# Editing a nanobody against a Fic family protein

A surface that mixes oily and charged side chains poses an awkward chemical problem. Covering the oily parts is favorable, but any charge buried along the way loses its water and needs a new partner. This largely helical site on a Fic family protein from Gammaproteobacteria offered just such a mixture, with aromatic and aliphatic residues lying among glutamates, asparagines and a lysine.

The target sequence: MFPPPNELQSYLLNLKKTFLPCTYIRRENTLEAITIVHVELILIHPFREGNGRLSRLLADVMAVQAGFQPLDYESWTQHLEQYIAAIHAELNLNYEPMKYWVNEALKAN

The starting nanobody: EVQLVESGGGLVQPGRSLTLSCAASGFTFSFYAMGWYRQAPGKQRELVAAIIAEGTNYADSVKGRFTISRDNAKNSIYLQMNSLRPEDTALYYCAKAKRPLPEYFDPNAFDYWGQGTQVTVSS

Backbone model:
Amino acid sequence: MFPPPNELQSYLLNLKKTFLPCTYIRRENTLEAITIVHVELILIHPFREGNGRLSRLLADVMAVQAGFQPLDYESWTQHLEQYIAAIHAELNLNYEPMKYWVNEALKAN
Amino acid sequence: EVQLVESGGGLVQPGRSLTLSCAASGFTFSFYAMGWYRQAPGKQRELVAAIIAEGTNYADSVKGRFTISRDNAKNSIYLQMNSLRPEDTALYYCAKAKRPLPEYFDPNAFDYWGQGTQVTVSS
């Protein structure tokens, strides 16, 4: 069963108001913002399917807003089990594993 | 290093008001939910109020009397406490959440506290 629309809308509004537009000067702030938004969007699961693709699309938009290239996801596909474990770490309020994987993707060079 | 410095506590008579302030540093203030906890002698620390970008939540015991507010430009939160009662006597702590979206206001979501400011409500 999907959550009530008003609860989901309020959650998404707070995510938007907190982190967007992603125009932070310092890379570390951009990294932190992308990490939080990416894992939170996956975990709230707003759609029946396509949430992974949506969360990556938004992460790419945020990176470009901040002046970086779109993310390079090659390391995530090569380390899929570790990336999935990083999503689960947020269930215990631990963003550090996902921050590592976003840092790998944001640092294309 | 995260620092949270509370101020504004004191001794007041029942029915009076106080405003608490908390100055924060060492993190990207606007990214995180903030809150106020209190701990009375012999009691567990309890969440009093929390604030996120577009919302506030309050403990039932203070709803309608206390107001949390936030000023991102000053890296500060405030607690306006009106109609104070002896039961409000406690050490009040400013708190930073680990998670920016505490829509459920889980007491275990806060991972940093200041030293606290004492509020004493007595006749």
């Amino acid at each position: 069963m999907f959550p009530p629309p008003n609860e989901l809308q309020s959650y998404l509004l707070n995510l938007k108001k907190t982190f967007l537009p992603c125009t932070y000067i310092r890379r570390e702030n951009t990294l932190e913002a992308i990490t939080i938004v990416h894992v939170e969007l996956i975990l709230i699961h707003p759609f029946r399917e396509g949430n992974g693709r949506l969360s990556r699309l938004l992460a790419d938009v945020m990176a470009v807003q901040a002046g970086f290239q779109p993310l390079d996801y090659e390391s995530w596909t090569q380390h899929l089990e570790q990336y999935i474990a990083a999503i689960h770490a947020e269930l215990n309020l631990n963003y550090e594993p996902m921050k590592y994987w976003v840092n790998e993707a944001l640092k294309a060079n | 290093e995260v620092q949270l410095v509370e101020s504004g506590g004191g001794l007041v008579q029942p029915g009076r008001s106080l405003t608490l302030s908390c100055a924060a540093s060492g993190f990207t203030f606007s990214f995180y939910a903030m809150g106020w906890y209190r701990q009375a002698p012999g009691k567990q620390r309890e969440l009093v109020a929390a604030i996120i970008a577009e919302g506030t939540n309050y403990a039932d015991s203070v709803k309608g009397r206390f107001t949390i507010s936030r000023d991102n430009a000053k890296n500060s939160i405030y607690l306006q406490m009106n109609s104070l009662r002896p039961e409000d006597t406690a050490l009040y702590y400013c708190a930073k959440a680990k998670r920016p979206l505490p829509e459920y206001f889980d007491p275990n979501a806060f991972d940093y506290w200041g030293q606290g400011t004492q509020v004493t409500v007595s006749s």

Every structure here, and every verdict on whether an edit helped, hurt or preserved binding, came from computation rather than measurement. A script chose the edits, and each mutant was built from and compared with the reference, meaning the best design so far. Residues are numbered sequentially along each chain, not by an antibody scheme, and CDR1, CDR2 and CDR3 are the nanobody's binding loops.

## Leucine in place of Thr28

In terms of predicted binding, leucine in place of Thr28 made the nanobody far inferior to the reference. This CDR1 threonine had hydrogen-bonded to the target's Asn29 and Glu32, whereas the mutant could not be placed reliably. Leucine is larger and has no hydroxyl, so it probably suited those polar neighbors poorly.

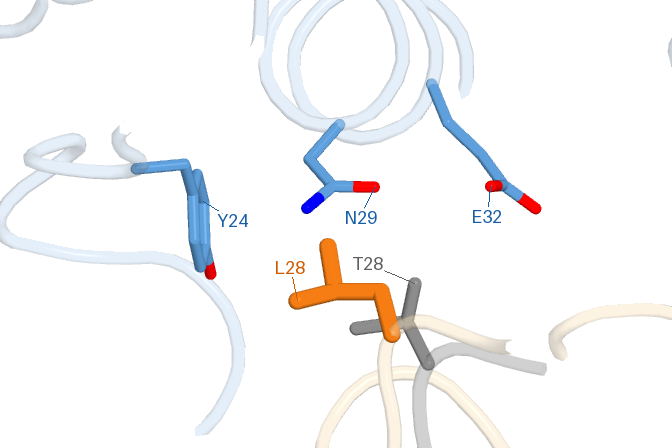
Leucine (orange) in place of Thr28 (gray), with the target's Tyr24, Asn29 and Glu32 in blue. Dashes in these pictures mark polar contacts in a single prediction; the text follows the consensus of the predictions, so the two can differ.

## Leucine in place of Phe31

Honestly, the mutant with leucine in place of Phe31 looked like a big step backward in the predictions. The CDR1 ring had rested against the target's Phe19, Tyr24, Glu32 and Ala33, and no convincing complex emerged without it. Leucine is oily too, which suggested that the flat aromatic shape mattered.

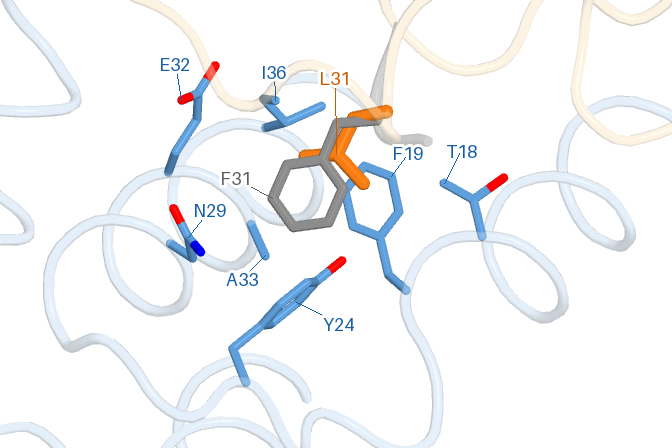
Leucine in place of Phe31, with target residues including Phe19, Tyr24, Glu32 and Ala33.

## Lysine in place of Tyr104

Lysine in place of Tyr104 was roughly neutral with respect to computed affinity. The CDR3 tyrosine had no consistent partner, while lysine formed a salt bridge with the target's Glu7. Elsewhere, the binder's Thr28 lost its hydrogen bond to target Asn29, and its Pro100 lost contact with target Phe19. Gains and losses may have canceled, and the edit was not kept.

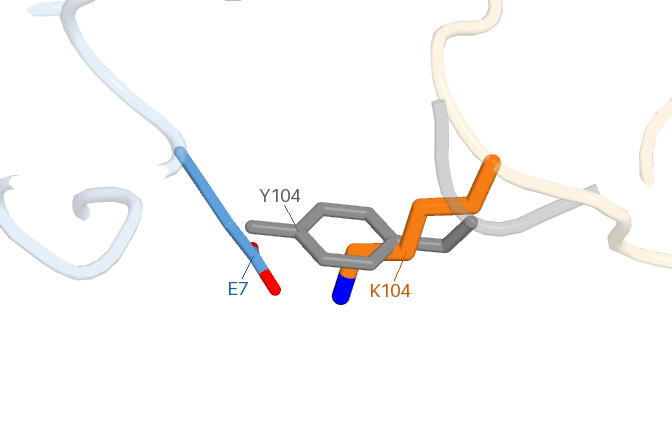
Lysine in place of Tyr104, with the target's Glu7 and the old binder laid onto the new pose.

## Isoleucine in place of Phe31

When isoleucine was modeled in place of Phe31, the complex was severely destabilized, and its geometry became uncertain. Isoleucine branches close to the backbone and probably could not reproduce the broad face that the ring had offered the target's Phe19 and Tyr24.

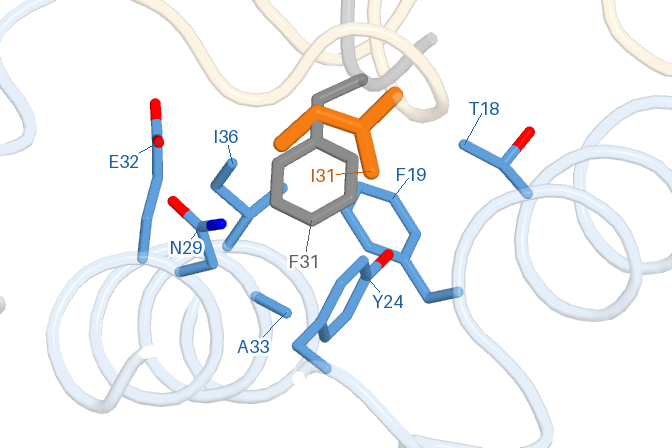
Isoleucine in place of Phe31, with target residues including Phe19, Tyr24 and Ile36.

## Glutamate in place of Arg99

For binding the target, glutamate in place of Arg99 was predicted to leave the nanobody far behind the reference. This CDR3 arginine had formed salt bridges with the target's Glu40 and Glu90 while leaning on Leu93. The mutant found no dependable pose, plausibly because reversing the charge turned attraction into repulsion.

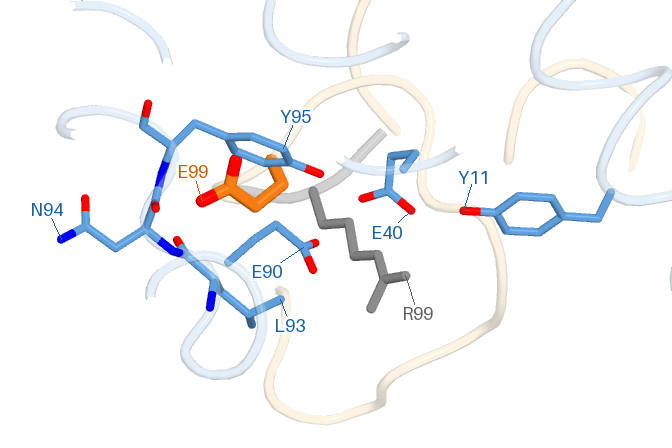
Glutamate in place of Arg99, laid onto the earlier design's pose, with target residues including Glu40, Glu90 and Leu93.

## Phenylalanine in place of Glu103

The mutant with phenylalanine in place of Glu103 looked like a wash in the calculations. Old and new side chains at this CDR3 position both lay against the target's Tyr11. The ring found no additional partner, and the reference stayed unchanged.

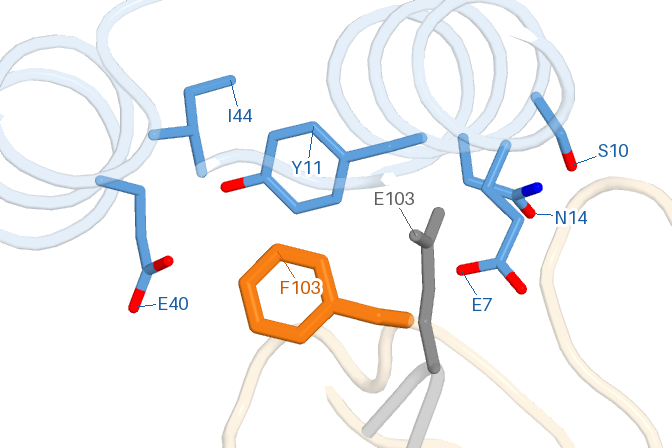
Phenylalanine in place of Glu103, with target residues including Ser10, Tyr11 and Asn14.

## Glutamate in place of Gly55

Glutamate in place of Gly55 enhanced predicted affinity for the target. The CDR2 glycine had made no lasting contact, and glutamate only grazed the target's Ser10 and Asn14. The nanobody also shifted, bringing its Ala53 against target Asn14 and costing its Thr28 the hydrogen bond to target Asn29. The benefit may have come from this repositioning as much as from the light polar contacts. This mutant became the reference.

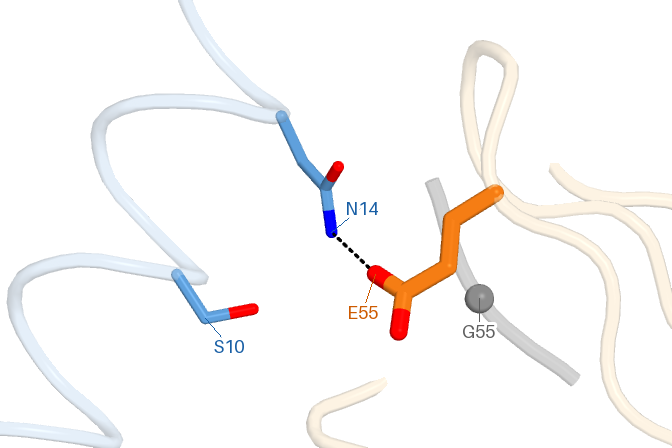
Glutamate in place of Gly55, with the target's Ser10 and Asn14.

## Lysine in place of Glu55

Modeling lysine in place of Glu55 greatly destabilized the complex. Glutamate's faint contacts with the target's Ser10 and Asn14 hardly explained why the mutant had no trustworthy placement. One possibility is that positive charge was unwelcome on a loop lying near the target's Lys17. Glu55 stayed.

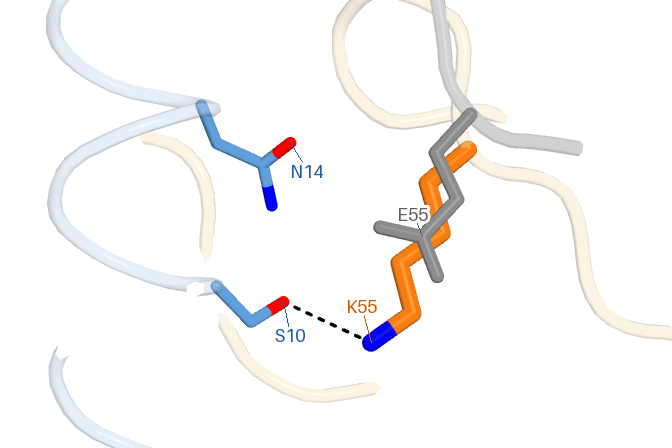
Lysine in place of Glu55, with the target's Ser10 and Asn14.

## Glycine in place of Arg99

In terms of expected binding, glycine in place of Arg99 made the nanobody inferior to the reference. The salt bridges to the target's Glu40 and Glu90 disappeared, leaving glancing contact with its Leu93 and Tyr95. A bound pose survived, so removing the side chain seemed less disruptive than reversing its charge.

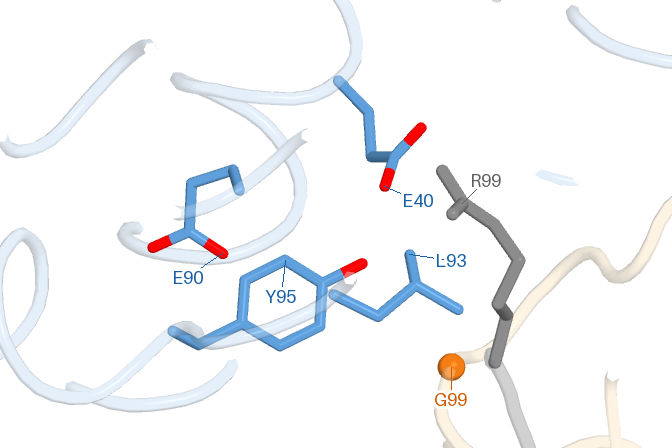
Glycine in place of Arg99, with the target's Glu40, Glu90, Leu93 and Tyr95.

## Leucine in place of Phe31, alongside Glu55

Leucine in place of Phe31, now in a binder carrying Glu55, again looked like a major setback in the model. The ring's packing with the target's Phe19, Tyr24, Glu32 and Ala33 gave way to an unresolved arrangement. The improved CDR2 apparently could not compensate.

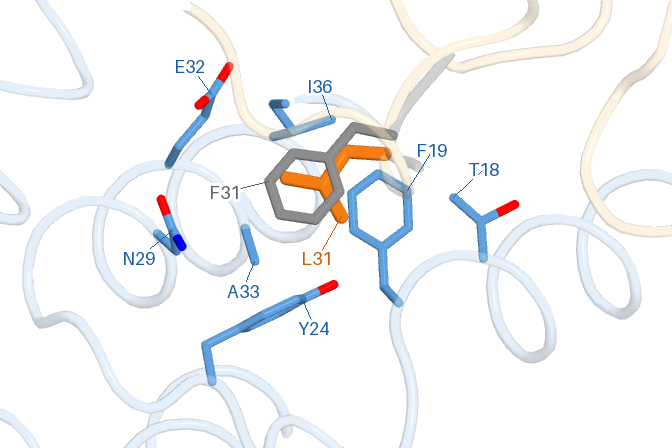
Leucine in place of Phe31, with target residues including Phe19, Tyr24 and Ala33.

## Alanine in place of Leu101

Alanine in place of Leu101 left predicted affinity about where it was. The CDR3 leucine had touched the target's Tyr11, Asn14 and Leu15, while alanine touched Thr18 instead. The binder's Arg99 gained a hydrogen bond to target Tyr11, and its Ala53 parted from target Asn14. The new contacts may have offset the lost ones, and leucine was retained.

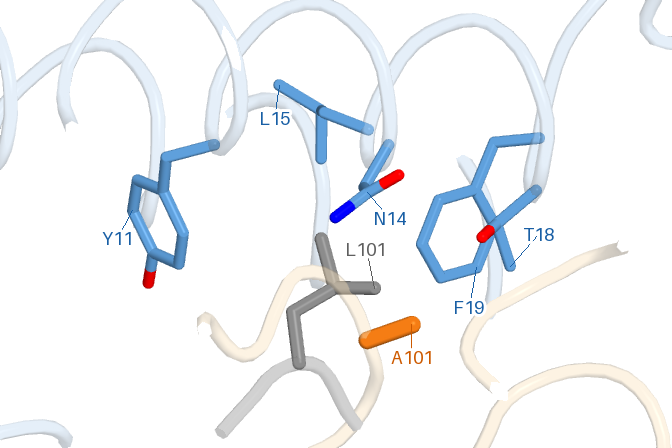
Alanine in place of Leu101, with target residues including Tyr11, Asn14, Leu15 and Thr18.

## Leucine in place of Ala53

With leucine in place of Ala53, the modeled complex was strongly destabilized. The small CDR2 alanine had sat against the target's Asn14, and the mutant settled into no clear position. There was probably too little room for a much larger side chain.

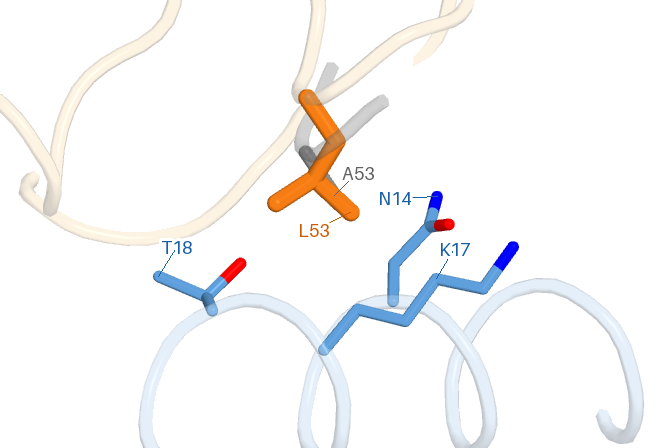
Leucine in place of Ala53, with the target's Asn14, Lys17 and Thr18.

## Valine in place of Phe31

Valine in place of Phe31 was expected to make the nanobody a far poorer binder than the reference. No credible bound structure was found. Smaller than leucine or isoleucine, valine presumably could not span the patch from the target's Phe19 and Tyr24 to Glu32 and Ala33.

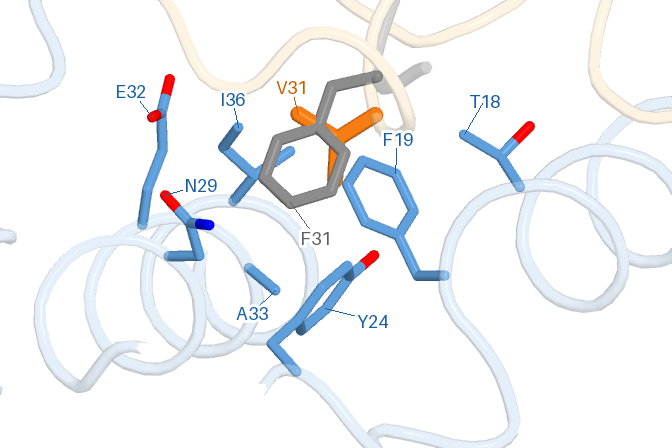
Valine in place of Phe31, with target residues including Phe19, Tyr24 and Glu32.

## Tryptophan in place of Tyr104

Frankly, the prediction for tryptophan in place of Tyr104 looked like a draw. In this reference the tyrosine lay against the target's Glu7, while tryptophan held no regular contact. That packing seemed to be worth little, and the edit was not carried forward.

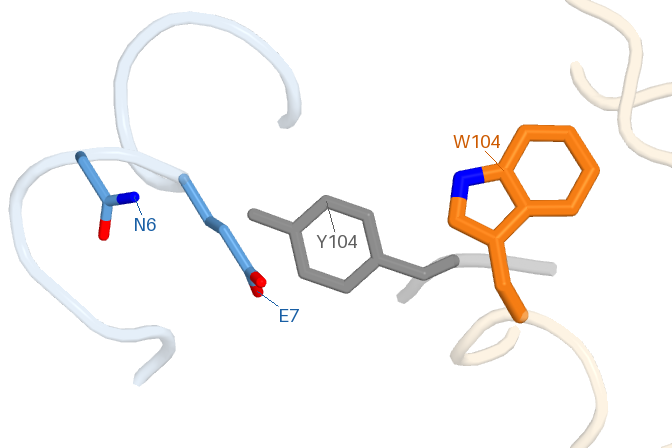
Tryptophan in place of Tyr104, with the target's Asn6 and Glu7.

## Tyrosine in place of Arg99

Tyrosine in place of Arg99 sharply reduced computed affinity and left the binding pose in doubt. A neutral ring cannot replace salt bridges to the target's Glu40 and Glu90. Its rigid bulk may also have got in the way, which would explain why it fared worse than glycine.

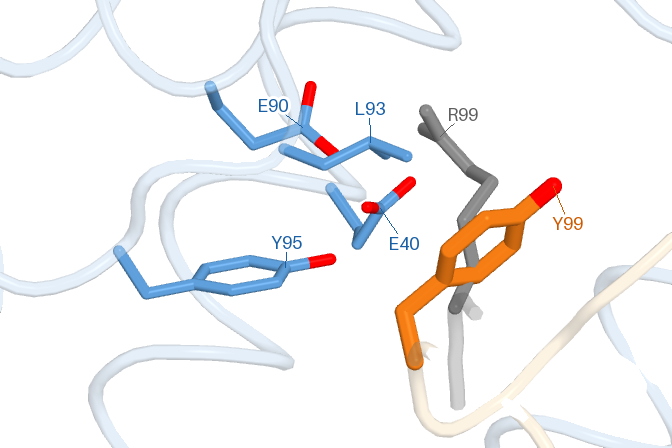
Tyrosine in place of Arg99, with the target's Glu40, Glu90, Leu93 and Tyr95.

## Histidine in place of Phe31

When histidine was modeled in place of Phe31, the complex was badly destabilized, with no well-defined arrangement. Histidine kept a flat ring, but a smaller and more polar one. The patch around the target's Phe19 and Tyr24 seemed to need phenylalanine's size, shape and oiliness together.

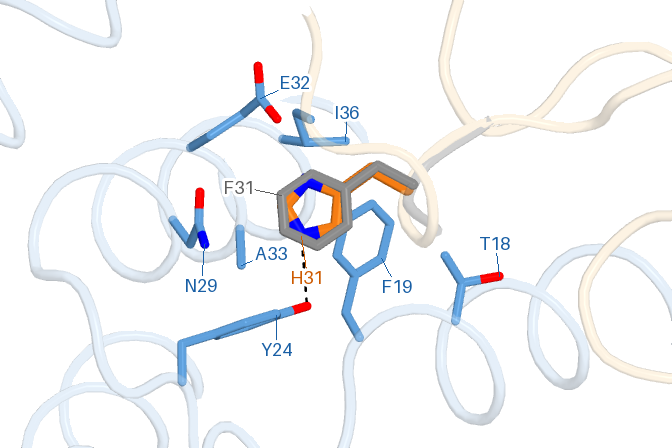
Histidine in place of Phe31, with target residues including Phe19, Tyr24 and Ala33.

## Arginine in place of Lys98

In terms of predicted binding, arginine in place of Lys98 put the nanobody on par with the reference. Both long, positive side chains rested on the target's Leu93 from CDR3, so they appeared to do the same job. Lysine stayed.

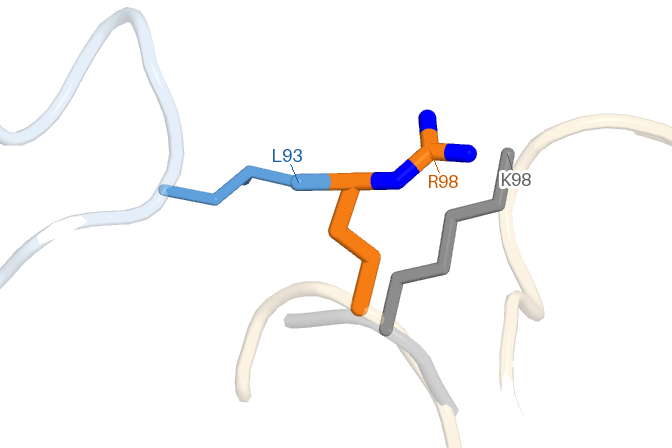
Arginine in place of Lys98, with the target's Leu93.

## Isoleucine in place of Leu101

The mutant with isoleucine in place of Leu101 looked like an improvement in the calculations. Both isomers packed against the target's Tyr11, Asn14 and Leu15, so the contacts alone did not explain the gain. Moving the branch point may have refined the fit or steadied the loop. Ile101 joined Glu55 in the new reference.

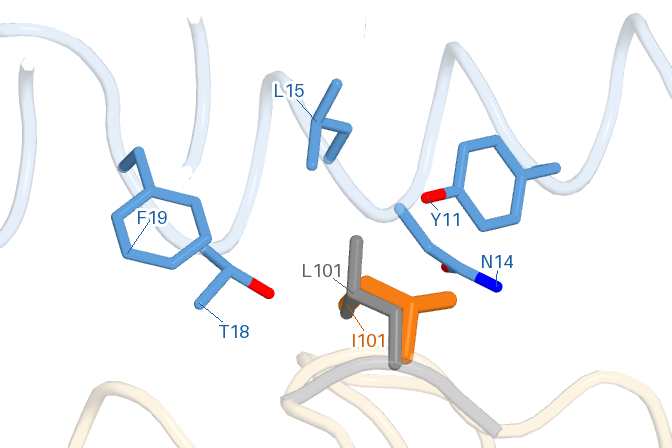
Isoleucine in place of Leu101, with target residues including Tyr11, Asn14 and Leu15.

## Lysine in place of Tyr104, alongside Glu55 and Ile101

Lysine in place of Tyr104 greatly enhanced predicted affinity this time, and the edit was kept. Tyrosine had only brushed the target's Glu7, and lysine only brushed its Ser10, too little to account for so large a gain. Longer-range attraction to the target's glutamates may have contributed. Since the same edit had been neutral in the starting nanobody, its value apparently depended on the binder's Glu55, Ile101 or both.

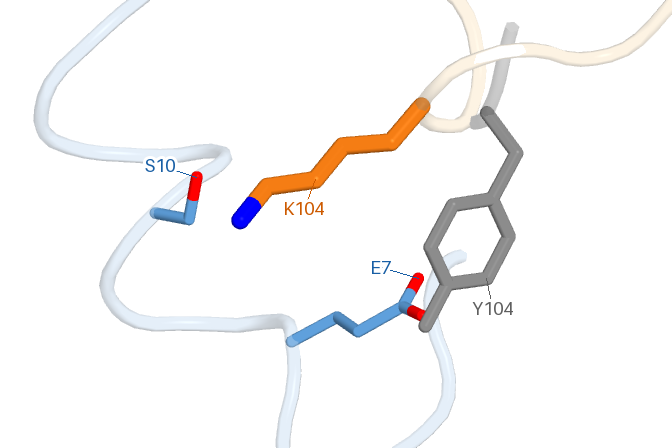
Lysine in place of Tyr104, with the target's Glu7 and Ser10.

## The design with Glu55, Ile101 and Lys104

The best design overall carried glutamate in place of Gly55, isoleucine in place of Leu101 and lysine in place of Tyr104. It was predicted to bind far better than the starting nanobody, and its interface was modeled with confidence.

Its sequence: EVQLVESGGGLVQPGRSLTLSCAASGFTFSFYAMGWYRQAPGKQRELVAAIIAEETNYADSVKGRFTISRDNAKNSIYLQMNSLRPEDTALYYCAKAKRPIPEKFDPNAFDYWGQGTQVTVSS

In this complex, the binder's Glu55 hydrogen-bonded to the target's Ser10 and Asn14, and its Ile101 reached target Thr18 as well as Tyr11, Asn14 and Leu15.

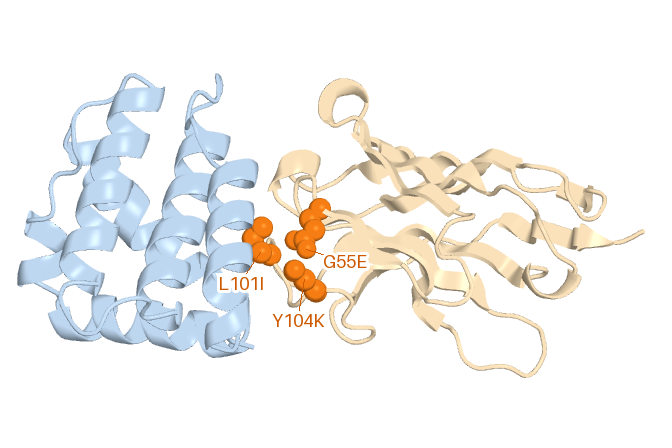
The whole final complex, with the target in pale blue, the binder in pale orange and the side chains that differ from the start as orange spheres.

## What this target wants from a binder

The predictions favored two anchors on the binder. One was phenylalanine at position 31, against the target's Phe19 and Tyr24, and the other was arginine at 99, paired with the target's Glu40 and Glu90. Around them, the models preferred a hydrogen-bonding threonine at 28, a small alanine at 53, glutamate at 55 and isoleucine at 101. Lysine at 104 helped once those last two were present, so a neutral edit can deserve another try in a changed design.

The binder's Glu54 also formed a salt bridge with target Lys17, and its Pro100 sat against target Phe19, Ile36 and Tyr95, though neither was tested by an edit. Binder positions 98 and 103 accepted the replacements tried without clear benefit.

The predictions argued against aliphatic side chains or histidine at 31, giving up the positive charge at 99, bulky leucine at 28 or 53, and lysine at 55. They favored keeping the aromatic anchor and the salt bridges intact while tuning the binder residues that face the target's helix from Ser10 to Thr18.